# Designing a nanobody against soluble cytochrome b562

The target is soluble cytochrome b562 from Mannheimia: MKLKLLLATTLFAFSTLGNAQSIKMEMMQMNMNANKLVRANSAEEFQQAAKNFVEITEKTKAIFPNSVEGDKAAEEDYQAGMQKLIDVVTEADKKAQAGNLQEAKIMISELEILKREYHKKYK

The starting nanobody, numbered sequentially like the target and not by an antibody scheme: EVQLVESGGGLVQPGGSLRLSCAASDYISNILIMGWYRQAPGKGREFVAAINVGGLTAYADSVKGRFTISRDNSKNTVYLQMNSLRAEDTAVYYCAARLIGEVGKEYWGQGTQVTVSS

The two are predicted to dock like this:
């Protein structure tokens, strides 16, 4: 009885809060991988962090926060912003794989600028 | 349109110094990174140095300790101080810029020749 009630309550609560809670966790994971990009000591470390960052950010792009949900113009701008973050990391990874790790790391500085702009706009 | 104008190239003896300048169009307000690349005859273009809007710098290993990049924050101008020049530094030096939000797009100057010879 109590175990079945807990499972039902957990599943119901989890499904009703998923989007808002998911983007907060994804934003934290994006930050963690962005820090790994800045601190990478090899092209391989950079690539792994870049892969992780892109994967998390693609998921975040598909989930609209409450501040934009239902507003088509805001939804499009939100997705365009997430795509810019993906493109920055993808272009930097190309430089790192071409042997230019230091160039790649300075290109990552754009993430911090875009993140601040984005956080201000959609918080 | 972003325009980049290099100056300061020339002929110098080994061990000598040169200072390159690159001015971007003064109406451009969103420069993220400015930097220098070089291309020796018969070789690919290679990264030399860059500086971002916050003053963070990066250098190729081959020039670290000998070259210094700096930026004049009141102008859209970057400088490359090149000390202890060697024959292998002989190349055309290109200024490049990346703007905030224009991912994958690089703007290039026309290049300035640096020749290190006895």
């Amino acid at each position: 009885m109590k175990l079945k009630l807990l499972l039902a309550t957990t599943l119901f609560a989890f499904s009703t809060l998923g989007n808002a809670q998911s983007i907060k966790m994804e934003m934290m994971q994006m930050n963690m991988n962005a820090n790994k990009l800045v601190r990478a000591n090899s092209a391989e470390e950079f690539q792994q962090a870049a892969k992780n960052f892109v994967e998390i950010t693609e998921k975040t792009k598909a989930i609209f926060p409450n501040s934009v949900e239902g507003d088509k113009a805001a939804e499009e701008d939100y997705q365009a912003g997430m795509q810019k973050l993906i493109d920055v990391v993808t272009e930097a990874d190309k430089k790192a794989q071409a042997g230019n790790l230091q160039e790649a790391k300075i290109m990552i500085s754009e993430l911090e600028i875009l993140k601040r702009e984005y956080h201000k706009k959609y918080k | 349109e972003v325009q980049l104008v290099e100056s300061g190239g020339g002929l110098v003896q080994p061990g000598g110094s040169l200072r390159l300048s690159c001015a971007a169009s003064d109406y451009i307000s969103n420069i993220l990174i400015m930097g220098w690349y070089r291309q020796a005859p018969g070789k690919g273009r290679e990264f030399v140095a860059a500086i971002n809007v916050g003053g963070l710098t990066a250098y190729a290993d081959s020039v670290k300790g000998r070259f210094t990049i700096s930026r004049d924050n009141s102008k859209n101008t970057v400088y490359l101080q090149m000390n202890s020049l060697r024959a292998e530094d002989t190349a055309v030096y290109y200024c490049a810029a990346r703007l905030i939000g224009e991912v994958g797009k690089e703007y290039w100057g026309q290049g300035t020749q640096v020749t290190v010879s006895s």

Every structure and outcome described here is a computed prediction, not a measurement.

## A58L

Ala58, in the binder's CDR2, rests against the target's Gln102 and Ile106. With leucine in its place, the variant is expected to be a much weaker binder, and it has no reliable position on the target. The likely reason is space: where a methyl group already meets the surface, a branched side chain may not fit. The starting sequence remains the working design.

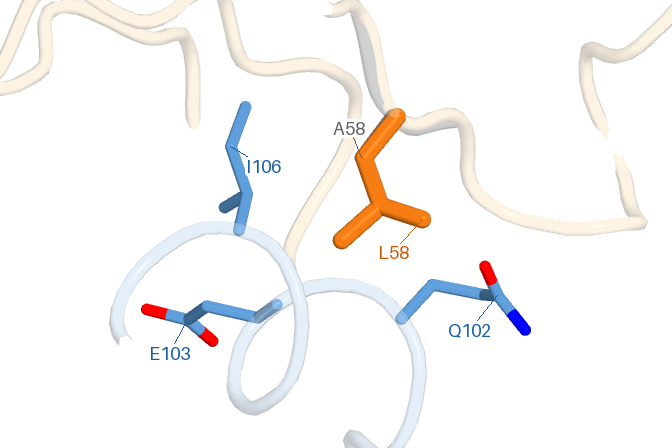
A58L laid onto the earlier pose near Gln102, Glu103 and Ile106, with the old side chain gray, the new one orange and target residues blue. The close-ups each come from a single predicted structure, whose polar contacts are dashed; the description keeps to bonds found in a majority of the models.

## I33E and V103N

The binder's Ile33, in CDR1, lies against the target's Ile106 and Met107, while Val103, in CDR3, meets the target's Asp87 and Val88. Replacing both is predicted to be severely damaging, leaving no trustworthy binding mode, and the pair is dropped. Each replacement puts a polar group where a nonpolar one was in contact. A charge against Ile106 and Met107 looks especially costly, but either change could be responsible.

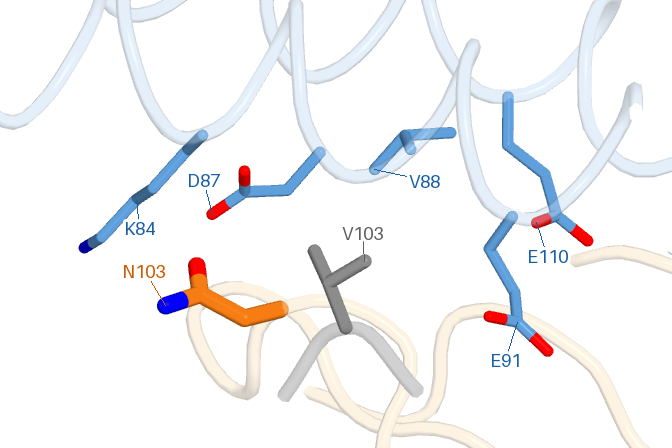
V103N with the target's Lys84, Asp87, Val88, Glu91 and Glu110.

## N30G and L32F

Both positions are in CDR1. Asn30 has no lasting contact with the target, and Leu32 leans on the target's Glu110. The modelled interface improves, and this variant becomes the working design.

Gly30 stays out of contact, while Phe32 reaches the target's Ile113 as well as Glu110. The ring plausibly covers more nonpolar surface, though glycine could also help by letting the loop bend differently.

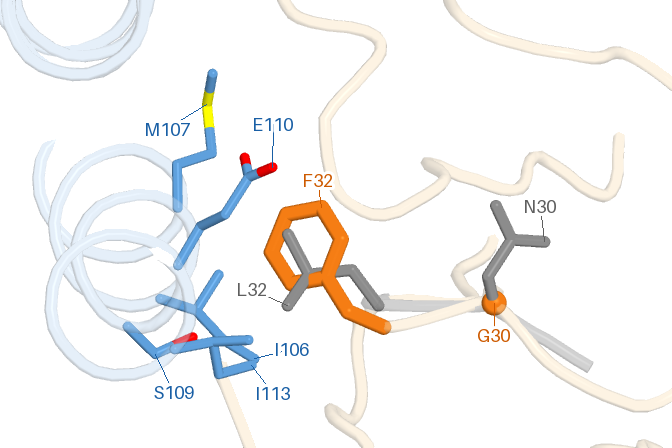
L32F and N30G beside the target's Ser109, Glu110 and Ile113.

## N52S and G101H

Asn52, in CDR2, touches the target's Ile106 and hydrogen-bonds to its Ser109. Gly101, in CDR3, makes a backbone hydrogen bond to the target's Glu110. This variant is expected to be a weaker binder and is set aside.

Ser52 keeps the Ile106 contact but loses the bond to Ser109. His101 retains the backbone bond, adds hydrogen bonds to the target's Lys84 and Glu117, and touches its Leu114. These gains do not explain the decline. The lost bond may matter, or histidine may strain a loop that suits glycine.

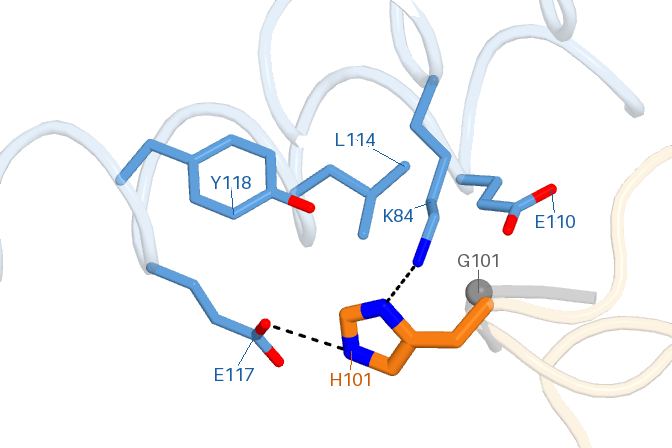
G101H among the target's Lys84, Glu110, Leu114 and Glu117.

## R98Y

The binder's Arg98, in CDR3, forms a salt bridge with the target's Glu103 and lies along its Met107, although it also sits near the positive Lys95. With tyrosine here, the modelled interface deteriorates sharply and the nanobody cannot be placed with confidence. Arginine probably suits this spot because it offers both a flexible nonpolar stem and a positive tip, which a neutral ring cannot match. Arg98 stays.

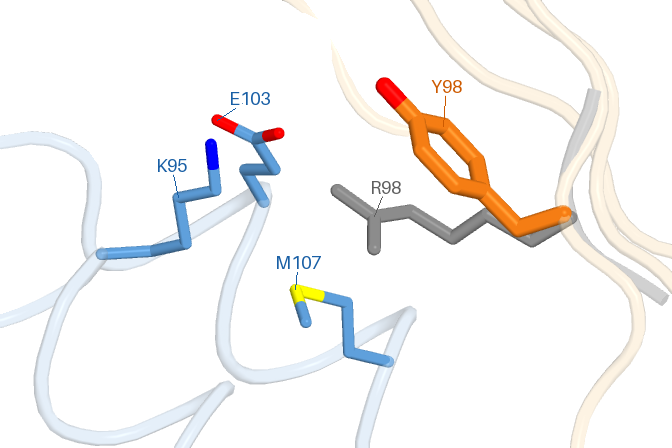
R98Y laid onto the earlier pose, with the target's Lys95, Glu103 and Met107.

## F32D

The binder's Phe32 covers the target's Glu110 and Ile113. Aspartate in this position is predicted to be highly damaging, so the ring is kept.

Asp32 gives up that packing and brings a negative charge close to Glu110. The binder's Ile33 also loses the target's Ile106, and Arg98 loses its salt bridge to Glu103. Repulsion and lost nonpolar contact seem to unsettle the wider interface.

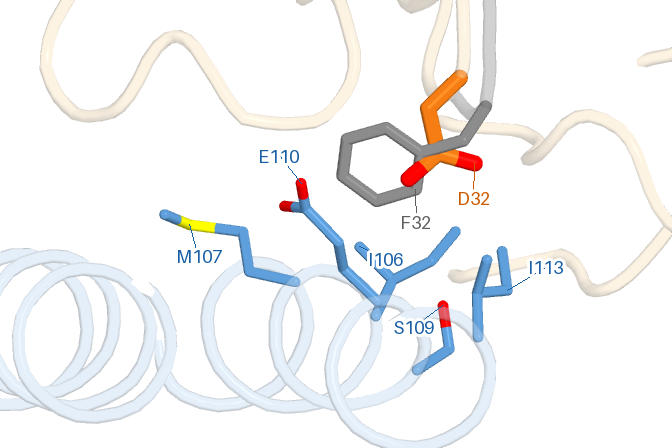
F32D near the target's Ile106, Glu110 and Ile113.

## F32L

This replacement returns the binder's Phe32, which touches the target's Glu110 and Ile113, to the original leucine while keeping Gly30. The result is expected to be a weaker binder, and phenylalanine stays.

Leu32 still reaches both target residues, and the binder's Val103 picks up Leu114. However, Arg98 parts from the target's Glu103 and Met107. This comparison isolates a benefit of phenylalanine, which may lie in holding the nanobody at an angle that lets Arg98 engage.

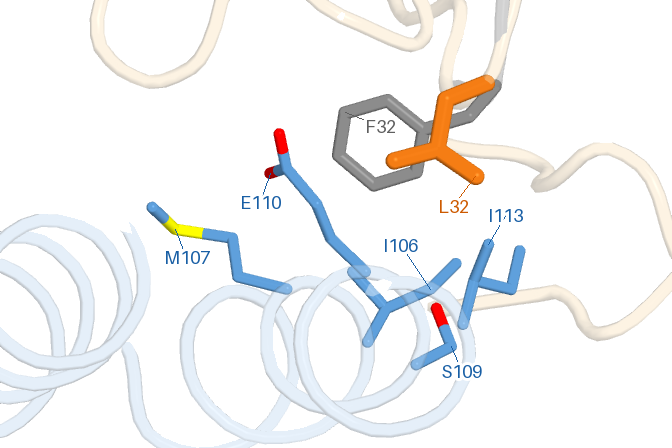
F32L beside the target's Met107, Glu110 and Ile113.

## E102N

The binder's Glu102, in CDR3, only grazes the target's Glu110. Asparagine is predicted to be tolerated, with no clear gain, so the working design is unchanged. Asn102 has no persistent contact, and the binder's Phe32 adds one with the target's Ser109. Position 102 is probably too peripheral for its charge to matter much.

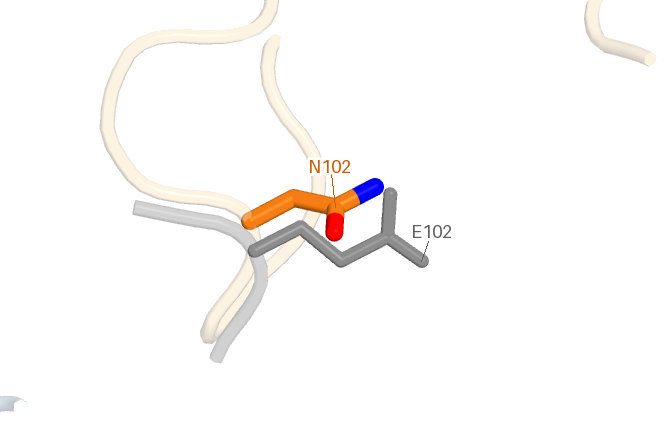
E102N, with no target residue close enough to be drawn.

## N52S and I100V

The binder's Asn52 touches the target's Ile106 and hydrogen-bonds to Ser109, while Ile100, in CDR3, sits against the target's Ile113. Together the replacements are predicted to be advantageous, and both enter the working design.

Ser52 again keeps Ile106 and loses the hydrogen bond. Val100, although smaller than isoleucine, touches the target's Leu114 as well as Ile113, perhaps because the loop settles closer. Neither replacement is tested alone, so the credit cannot be divided. The Ser109 bond does appear dispensable, which points suspicion at His101 in the earlier pairing.

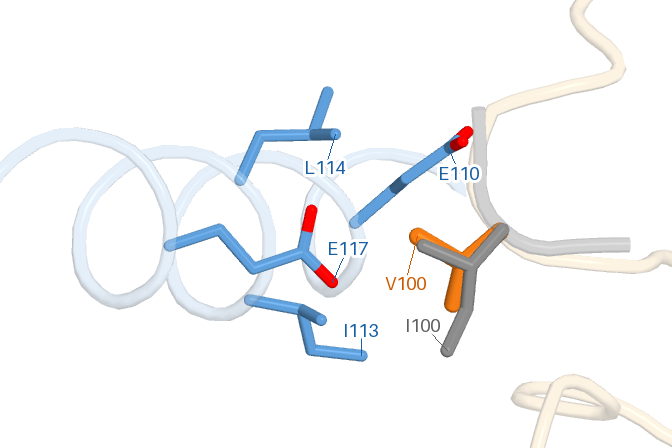
I100V with the target's Glu110, Ile113, Leu114 and Glu117.

## E106L

In the working design, the binder's Glu106, in CDR3, forms a salt bridge with the target's Lys95 but also lies near the negative Glu103. The leucine variant is expected to be a stronger binder and is carried forward.

Leu106 makes no steady contact of its own, while the binder's Val103 gains one with the target's Lys84. The benefit probably comes from removing a negative charge beside the target's Glu103, the partner of Arg98. That relief seems to outweigh the lost salt bridge.

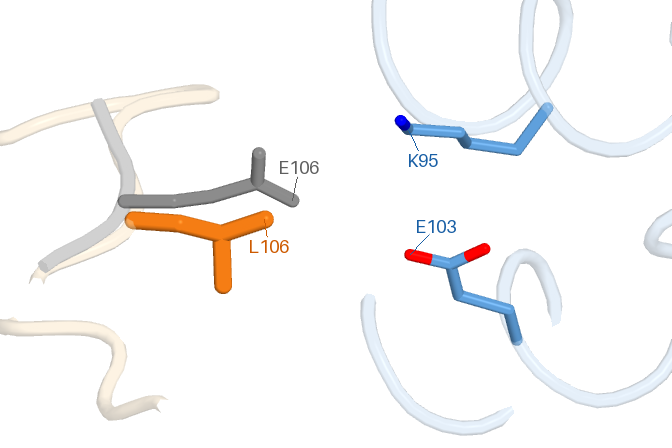
E106L near the target's Lys95 and Glu103.

## F32M and T57Q

The binder's Phe32 rests on the target's Glu110 and Ile113, and Thr57, in CDR2, just brushes the target's Ile106. With both replaced, the modelled interface deteriorates markedly, and neither is kept.

Met32 and Gln57 meet the same residues as their predecessors, and Val103 loses the target's Lys84. So little change hardly explains so large a decline. Flexible methionine may be a poor substitute for a rigid ring, in keeping with the leucine result, but Gln57 could also contribute.

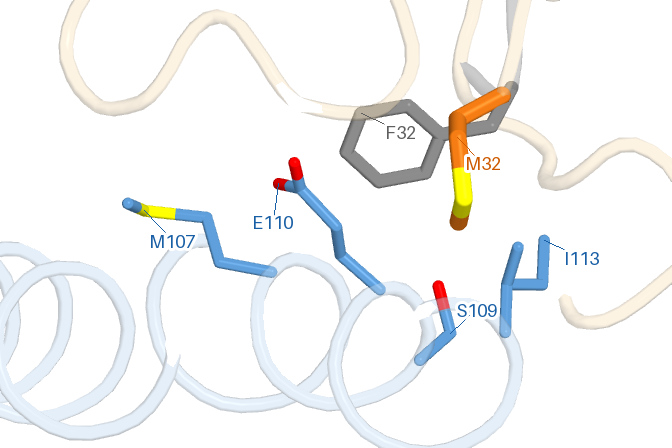
F32M beside the target's Met107, Ser109, Glu110 and Ile113.

## T57K and R98E

The binder's Thr57 makes only glancing contact with the target's Ile106, whereas Arg98 pairs with its Glu103 and lies along Met107. This variant is expected to be a far weaker binder, with no dependable docked arrangement, and is discarded. Glutamate at 98 would turn attraction to Glu103 into repulsion. That is the likelier cause, given the tyrosine result, although the effect of Lys57 is not separated from it.

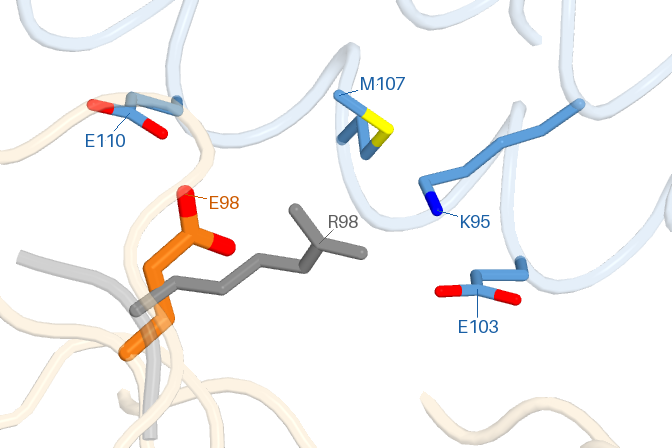
R98E with the target's Lys95, Glu103, Met107 and Glu110.

## L99F and G101R

In CDR3, Leu99 skims the target's Glu110, and Gly101 bonds to the same residue through its backbone. The two replacements are predicted to be very damaging, and no convincing complex emerges. The working design keeps both residues.

Arginine might seem a good partner for an acidic surface, but two bulkier side chains may crowd or reshape the loop. Both variants that replace Gly101 fare worse, though each carries a second change.

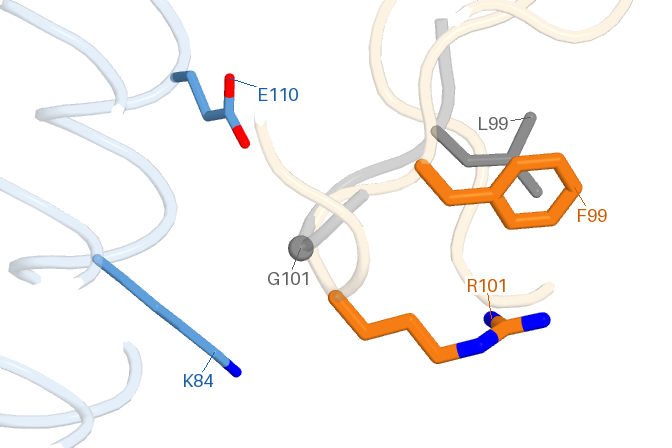
G101R and L99F near the target's Lys84 and Glu110.

## A58G and L99I

The binder's Ala58 sits against the target's Gln102 and Ile106, and Leu99 is at the fringe of the target's Glu110. The modelled interface is about as good with these replacements as without, and they are not adopted.

Gly58 now only brushes its neighbours, Ile99 remains marginal, and Val103 loses the target's Lys84, apparently at little cost. Position 58 seems to accept a smaller residue much more readily than a larger one.

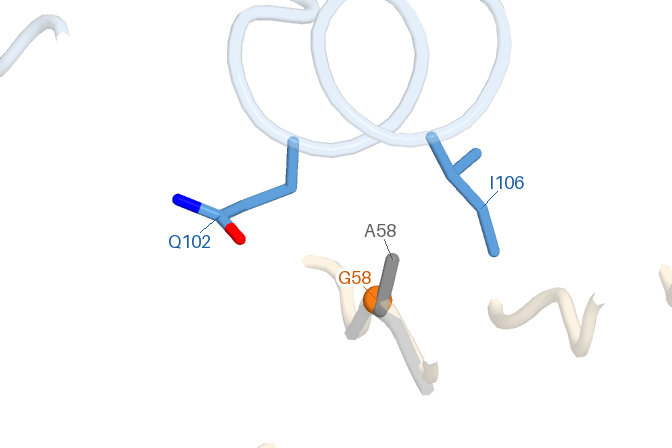
A58G beside the target's Gln102 and Ile106.

## V100F

The binder's Val100 nestles against the target's Ile113 and Leu114. Phenylalanine here is predicted to be damaging, so valine stays.

Phe100 keeps those contacts and extends to the target's Glu110 and Glu117, while Val103 loses Lys84. Touching more residues need not mean fitting better: the ring may press against charged groups that prefer water, or push the loop out of place.

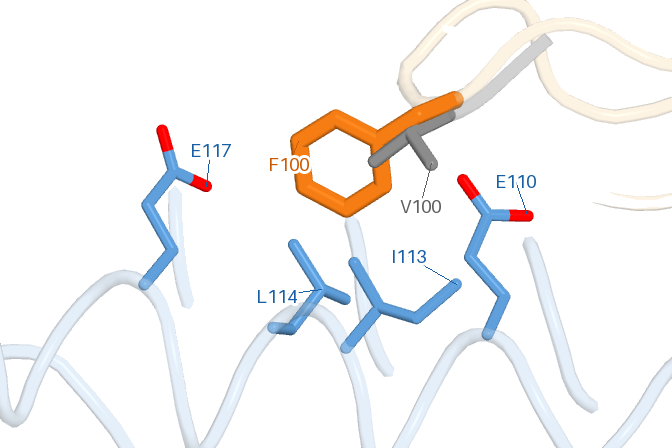
V100F among the target's Glu110, Ile113, Leu114 and Glu117.

## The final design

The best design carries N30G, L32F, N52S, I100V and E106L. It has a confidently modelled interface and is expected to be a much stronger binder than the starting nanobody.

Its sequence is: EVQLVESGGGLVQPGGSLRLSCAASDYISGIFIMGWYRQAPGKGREFVAAISVGGLTAYADSVKGRFTISRDNSKNTVYLQMNSLRAEDTAVYYCAARLVGEVGKLYWGQGTQVTVSS

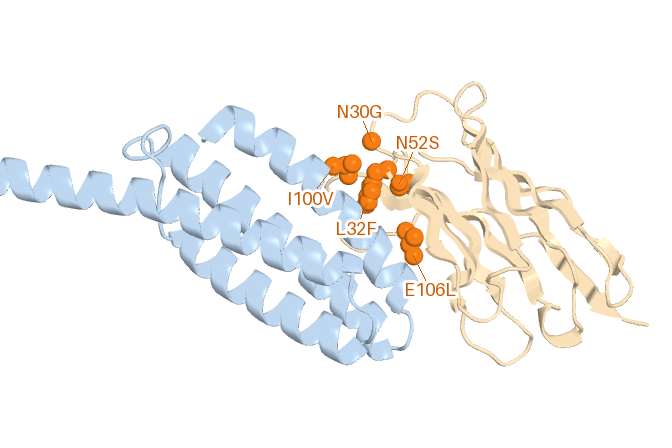
The final complex, with the target pale blue, the binder pale orange and the side chains that differ from the start as orange spheres.

## What this target wants from a binder

The predictions favor close nonpolar contact along the target's helical surface at Ile106, Ile113 and Leu114. The binder's Ile33, Ala50, Ser52 and Ala58 gather around Ile106, and position 58 should stay small. Phenylalanine is the best residue tried at binder position 32, over the target's Glu110 and Ile113. At binder position 100, compact valine is preferred to an aromatic ring.

The target's Glu103 appears to be the main polar anchor. It forms a salt bridge with the binder's Arg98, hydrogen-bonds to framework Tyr37 and touches framework Phe47. The predictions favor keeping that arginine, with an uncharged residue nearby at binder position 106. With less certainty, they also favor the binder's Gly101, whose backbone bonds to Glu110, and Val103, which lies against the target's Lys84, Asp87, Val88 and Glu91.

The models argue against placing negative charge near the target's Glu103 or Glu110, swapping nonpolar contacts for polar ones, and adding bulk where a small residue already reaches the surface.